Target, a GYD domain-containing protein from Alphaproteobacteria: MTMYLHQANYSLTSMKGLVSNPQNRKEIVSKAFEAAGGRLIDAWMAFGEYDVVVISEFPSDVDAAALAMSIGSSGSLTNLKTTVLISMDDAVRAMKKAADITGAYTPPS

Starting design, an 84-residue minibinder: GRAENERIGRAVVEDGIAFLEPIRDQLRREGDPKDRPMLLAIKMDLRYYHLLIDQGELADSAEIAEIGAQIERRTRAALAAKAQ

A model of the two together, with the target as the first chain:
């Protein structure tokens, strides 16, 4: 299972609906992640550039992409960004590999 | 008609922005965690109002009246929260 960070804004249509009918959509969104073969870890409304932040897990990037494409085609969200997350243990493995690559890499000049 | 409704709708939305932005800024500066739900509500209102202006959906008189009522309720709620 791979972890993903999702960030998005509500469209005008969604804003009209949420302003007129305030609701907690965490369970509805959780069911969509499960239908796509993944799992919602947690979701938040956020201050700043993005309205909503979600952490999820999926068996593969293809599964995460399928969810993003489905939600993106609905028109409910804009500026949807999905970022793969790497565990700290995997990051240590990458750092060790980077040391080996640095010795073999010739930068542009 | 439609041109007049759009002019009225824009004025209502612009007035709402002008009322809510100073309240948001003051609550943000004060930083009281009790104000976070109100700050989020104001953020959502301001995002919605800017979308209405940018996308030009301001000619329906019933919708304009509802937006005006929502602005009044938000302003009153924000002032009441500030008084606590």
């Amino acid at each position: 299972m791979t972890m993903y960070l999702h960030q998005a804004n509500y469209s005008l249509t969604s804003m009209k609906g949420l302003v007129s009918n305030p609701q907690n959509r965490k369970e509805i969104v959780s069911k969509a992640f499960e239908a796509a073969g993944g799992r919602l870890i947690d979701a938040w409304m956020a201050f700043g550039e993005y309205d909503v932040v979600v952490i999820s897990e999926f068996p593969s990037d293809v599964d995460a992409a399928a969810l993003a494409m489905s939600i993106g085609s609905s028109g409910s969200l804009t500026n949807l960004k999905t970022t793969v997350l790497i565990s700290m243990d995997d990051a240590v493995r990458a750092m060790k590999k980077a040391a080996d690559i640095t010795g073999a890499y010739t930068p542009p000049s | 008609g439609r041109a007049e409704n759009e002019r009225i709708g824009r004025a209502v939305v612009e007035d709402g922005i002008a009322f809510l932005e100073p309240i948001r800024d003051q609550l943000r500066r004060e930083g009281d965690p009790k104000d976070r739900p109100m700050l989020l509500a104001i953020k959502m209102d301001l995002r919605y109002y800017h979308l209405l202006i940018d996308q030009g959906e301001l000619a329906d008189s019933a919708e304009i009246a509802e937006i005006g009522a929502q602005i009044e309720r938000r302003t009153r709620a924000a002032l009441a929260a500030k008084a606590q």

The site comprises target helix residues L12, M15, K16 and L18 through S20, strand residues M45 and D51, and loop residues N9 through S11, P22, A46 through G48, and Y50. All structures and binding effects here come from computer prediction, not laboratory measurement.

Mutations are always in the binder. Each mutant is built from and compared with the running best, initially the starting design.

## Mutant 1

Do D45Y, R47V and L51F together make the binder stick better to the target?

Prediction: No, they make binding worse. All three lie in binder helix 2, where they remove two charges and enlarge a leucine. Neither this mutant nor the starting design is placed reliably on the target, so contacts cannot explain the difference. The starting design stays.

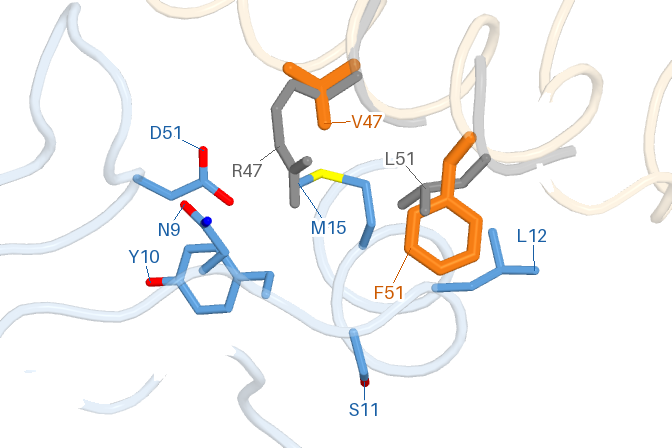
R47V and L51F near target N9, Y10, L12, M15 and D51, with old side chains gray, new ones orange and target residues blue. These views use one predicted model apiece and draw its polar contacts as dashes; a bond that most other predictions lack is treated as absent in the text.

## Mutant 2

Does L40M help the binder bind?

Prediction: Yes, binding goes up. The model now settles on a definite pose, with the new methionine in helix 2 lying against target M45, A46 and F47. A flexible, unbranched side chain may fit this hydrophobic patch better than leucine does. L40M joins the running best.

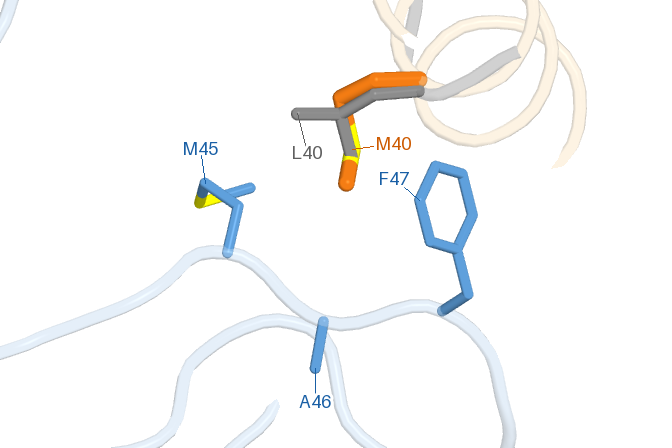
L40M with target M45, A46 and F47.

## Mutant 3

What do R36D, M44L and L51Y do to the interaction?

Prediction: They loosen it greatly, and no reliable pose remains. In helix 2, binder R36 grazed target F47, binder M44 nestled against target M15, L18 and M45, and binder L51 met target L12 and M15. Charge reversal, branching or extra bulk could each be responsible. The mutations are dropped.

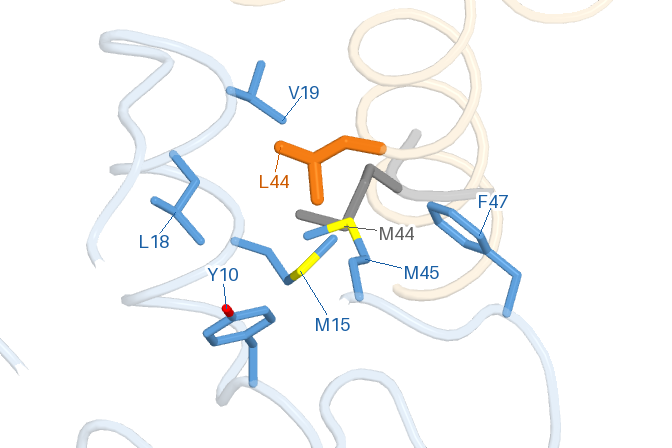
M44L with target residues including M15, L18 and M45.

## Mutant 4

Is the Y48R mutant expected to bind more strongly?

Prediction: No, it appears to bind far more weakly. The helix 2 tyrosine covered target L12, M15, K16 and V19, whereas with arginine the placement becomes uncertain. A positive charge probably suits neither the hydrophobic surface nor the neighboring lysine. The binder keeps Y48.

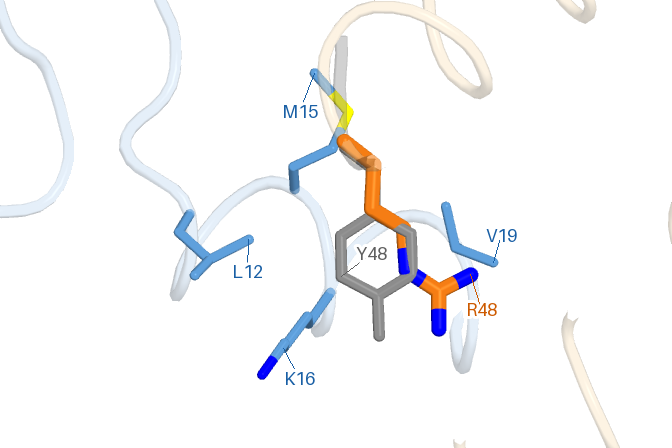
Y48R with target L12, M15, K16 and V19.

## Mutant 5

Would A80E make the binder stick better?

Prediction: Yes, it improves binding greatly. Neither alanine nor glutamate at this helix 3 position makes lasting contact with the target. Elsewhere on that helix, however, binder E63 and I67 now meet target K16, and binder I71 meets target V19, while binder Y48 leaves target M15. The effect seems indirect, perhaps through how helix 3 sits. A80E is carried forward.

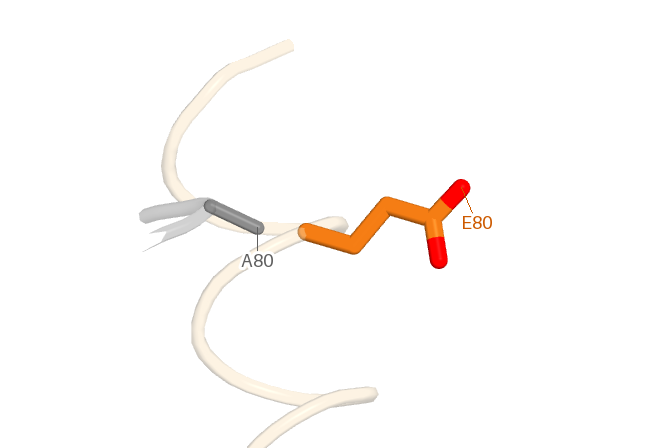
A80E, with no target residue near enough to draw.

## Mutant 6

Does R74F give better binding?

Prediction: No, it binds much worse. The helix 3 arginine hydrogen-bonded to the backbone of target V19. Phenylalanine cannot make that bond and finds no lasting contact. Binder E63 and I67 also stop resting on target K16, and binder I71 leaves target V19, suggesting that the arginine anchors the helix. R74 stays.

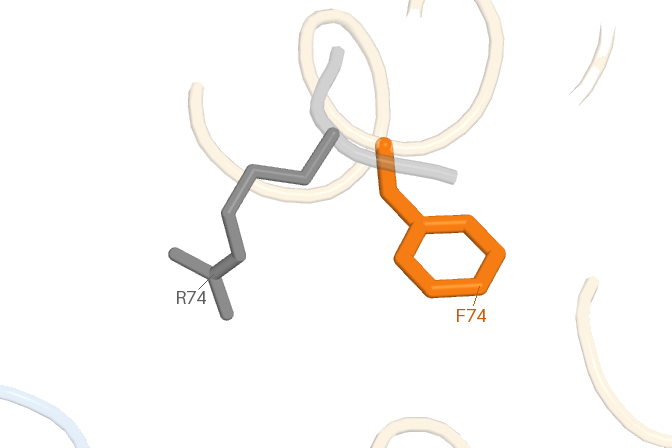
R74F, with the old binder overlaid on the new pose and no target residue near enough to draw.

## Mutant 7

How does R36A affect the interaction?

Prediction: It loosens it sharply, leaving the pose unresolved. This helix 2 arginine only brushed target F47, too little contact to explain so large a loss. The result does show that replacing it can be costly even without the other mutations of mutant 3. R36 stays.

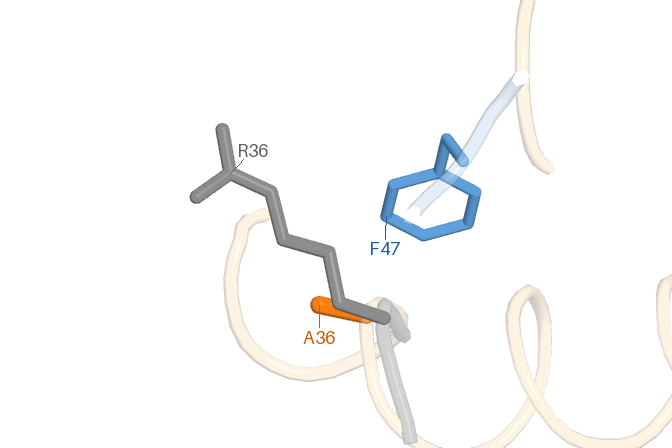
R36A with target F47.

## Mutant 8

Is the L51T mutant predicted to bind more strongly?

Prediction: No, it appears much weaker. The leucine rested on target L12 and M15, and the threonine mutant has no dependable pose. Shorter and more polar, threonine probably covers these hydrophobic residues poorly and is also less favorable in a helix. The binder keeps L51.

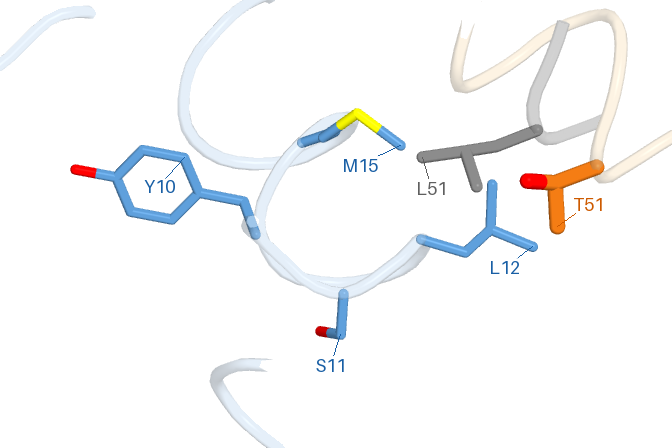
L51T with target Y10, S11, L12 and M15.

## Mutant 9

Does M40V make the binder stick better?

Prediction: No, it makes binding worse. Valine still touches target F47 but no longer reaches target M45 or A46. Nearby, binder L39 loses target F47, and binder K43 loses its hydrogen bonds to the backbone of target A46 and Y50. Shortening the side chain seems to unsettle its neighbors too. M40 stays.

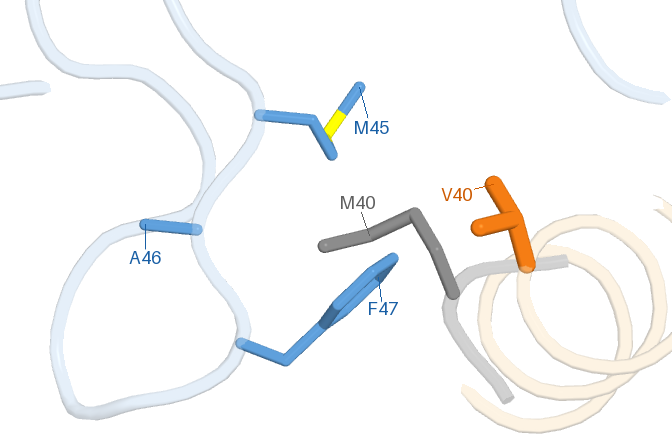
M40V with target M45, A46 and F47.

## Mutant 10

Does Y48V improve binding?

Prediction: No, it binds worse. In the running best, the tyrosine lies against target L12 and K16, whereas valine meets only target M15. Binder R47 and L51 both lose target M15, although binder M44 gains contact with target D51. Taken with Y48R, this suggests that the position needs a broad, uncharged side chain. Y48 stays.

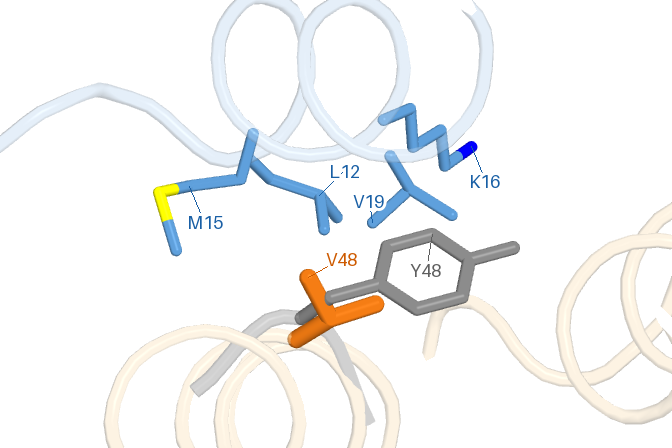
Y48V with target L12, M15, K16 and V19.

## Mutant 11

What does M40R do to the interaction?

Prediction: It loosens it. Like valine, arginine keeps only target F47, and binder L39 and K43 lose the same contacts as in mutant 9. Length alone therefore seems insufficient, presumably because a charged tip is unwelcome against target M45 and A46. The mutation is dropped.

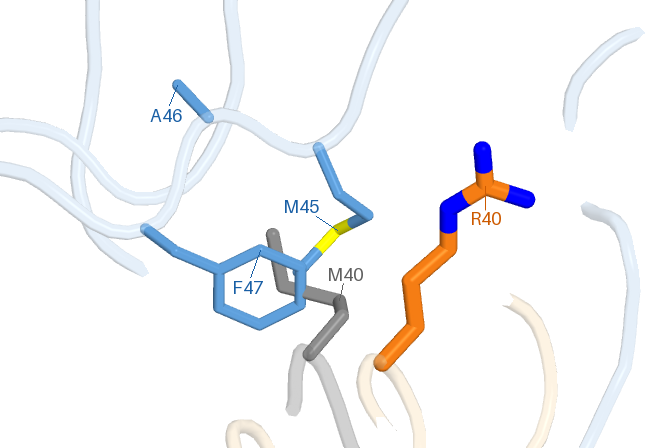
M40R with target M45, A46 and F47.

## Mutant 12

Is the mutant combining R36E, Q55N and Q70K expected to bind more strongly?

Prediction: No, it appears far weaker, with no trustworthy placement. Previously, binder Q55 in helix 2 leaned on target L12, while binder R36 and Q70, the latter in helix 3, skimmed target F47 and S20, respectively. Given R36A, losing the arginine is a plausible cause, but the three effects cannot be separated. None is kept.

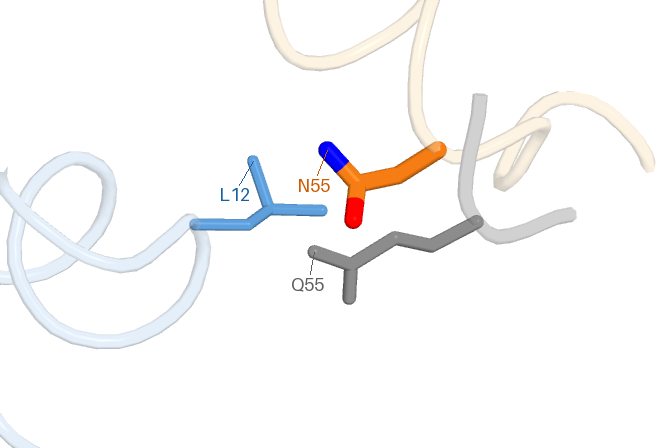
Q55N with target L12.

## Mutant 13

Would E63R make the binder stick better?

Prediction: No, it makes binding much worse. The helix 3 glutamate formed a salt bridge with target K16. Arginine still touches that lysine but sets positive charge against positive charge, a likely source of the loss. Binder E57 picks up a salt bridge to target K16, yet binder I67 leaves it, and binder R47 and L51 leave target M15. E63 stays.

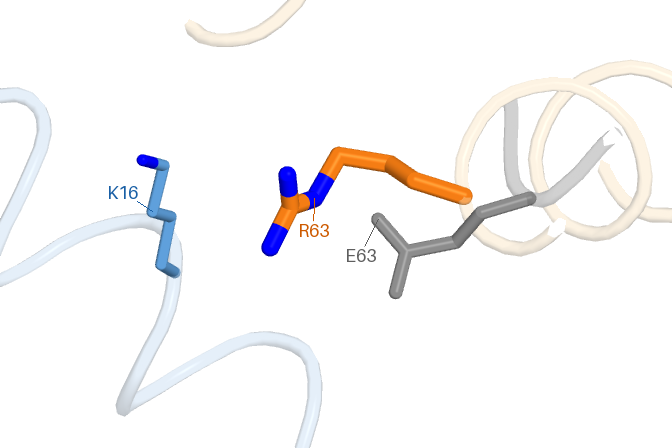
E63R with target K16, the old binder overlaid on the new pose.

## Mutant 14

Does M40Y give better binding?

Prediction: No, it binds worse. Tyrosine retains target F47 but gives up target M45 and A46. Its rigid ring probably cannot follow the surface as methionine does, so extra bulk brings no extra coverage. M40 stays.

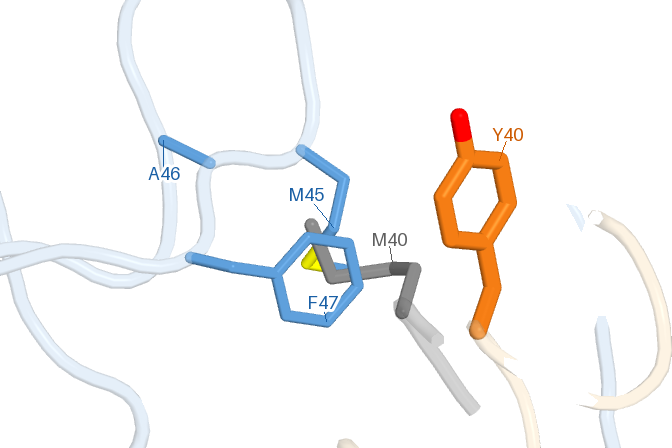
M40Y with target M45, A46 and F47.

## Mutant 15

How does Q55R affect the interaction?

Prediction: It loosens it greatly. Arginine touches target L12 just as glutamine did, but helix 3 loses contacts: binder I67 leaves target K16, binder I71 leaves target V19, and binder R74 loses its backbone hydrogen bond. The added charge or length may shift the pose, though the local contact does not reveal how. Q55 stays.

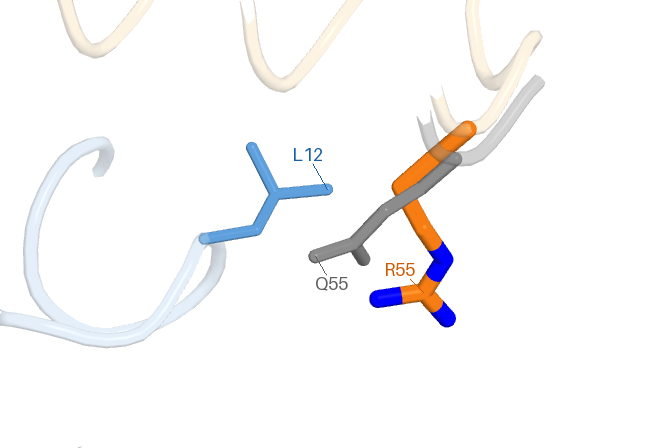
Q55R with target L12.

## Mutant 16

Is the mutant combining M40L, L51Q and Q55E predicted to bind more strongly?

Prediction: No, it appears to bind more weakly. Binder L40 keeps target M45 and F47 but misses A46. Binder Q51 keeps target L12 but misses M15, and binder E55 still meets target L12. Binder R47 and I67 also lose target M15 and K16, respectively. Thinner hydrophobic coverage is a reasonable explanation, though no single mutation can be blamed. All are dropped.

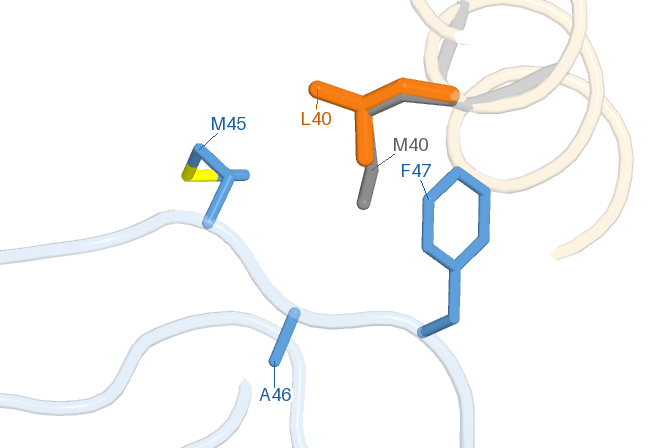
M40L with target M45, A46 and F47.

## Mutant 17

Do E14L, D45Y and I71M together make the binder stick better?

Prediction: Yes, they improve binding. Binder position 14, in helix 1, has no lasting target contact before or after. Binder D45 hardly reached target V19, whereas tyrosine rests against it. In helix 3, methionine maintains isoleucine's contact with target V19, while elsewhere binder R47 loses target M15.

Fuller coverage of that valine may help, but no mutation is isolated, and D45Y also appeared in the unfavorable mutant 1. All three are carried forward.

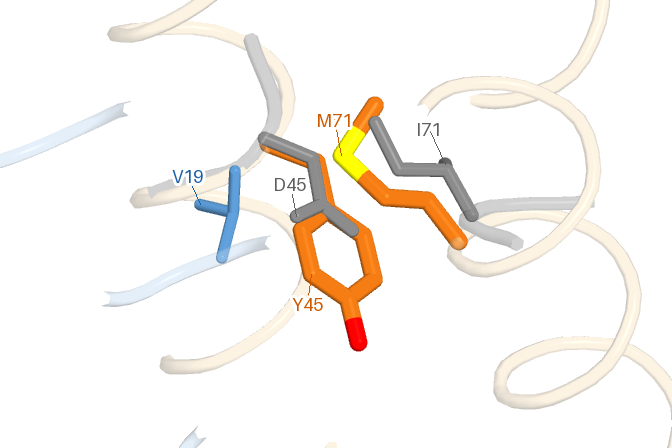
I71M and D45Y with target V19.

## What the target wants

The best design overall is mutant 17: GRAENERIGRAVVLDGIAFLEPIRDQLRREGDPKDRPMLMAIKMYLRYYHLLIDQGELADSAEIAEIGAQMERRTRAALEAKAQ

It carries E14L, L40M, D45Y, I71M and A80E, has a confidently modelled interface, and is predicted to bind far better than the starting design.

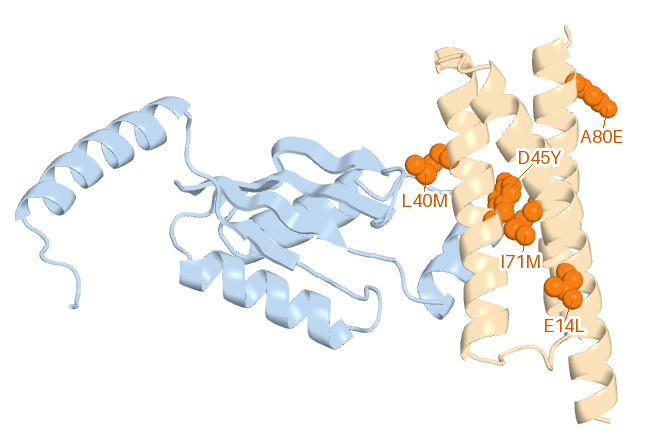
The final complex, with the target pale blue, the binder pale orange and side chains that differ from the start as orange spheres.

The predictions favor hydrophobic coverage, mostly from binder helix 2. Methionine suits binder position 40, spanning target M45, A46 and F47, with binder L39 and M44 alongside. Binder position 48 favors a broad aromatic over target L12, K16 and V19, and position 51 favors leucine against target L12 and M15. Binder Y45 and M71 share target V19, though their separate contributions are untested.

Polar contacts complete the modelled interface. Binder K43 and R47 form salt bridges with target D51 and hydrogen bonds to target loop backbone. On helix 3, the predictions favor an acidic residue at 63 facing target K16, and arginine at 74 bonding to the backbone of target V19 and S20. They also favor binder R36 and E80, despite little or no direct contact.

The predictions disfavor arginine at binder positions 40, 48, 55 and 63, small branched side chains at 40, 48 and 51, and aromatic rings at 40 and 74.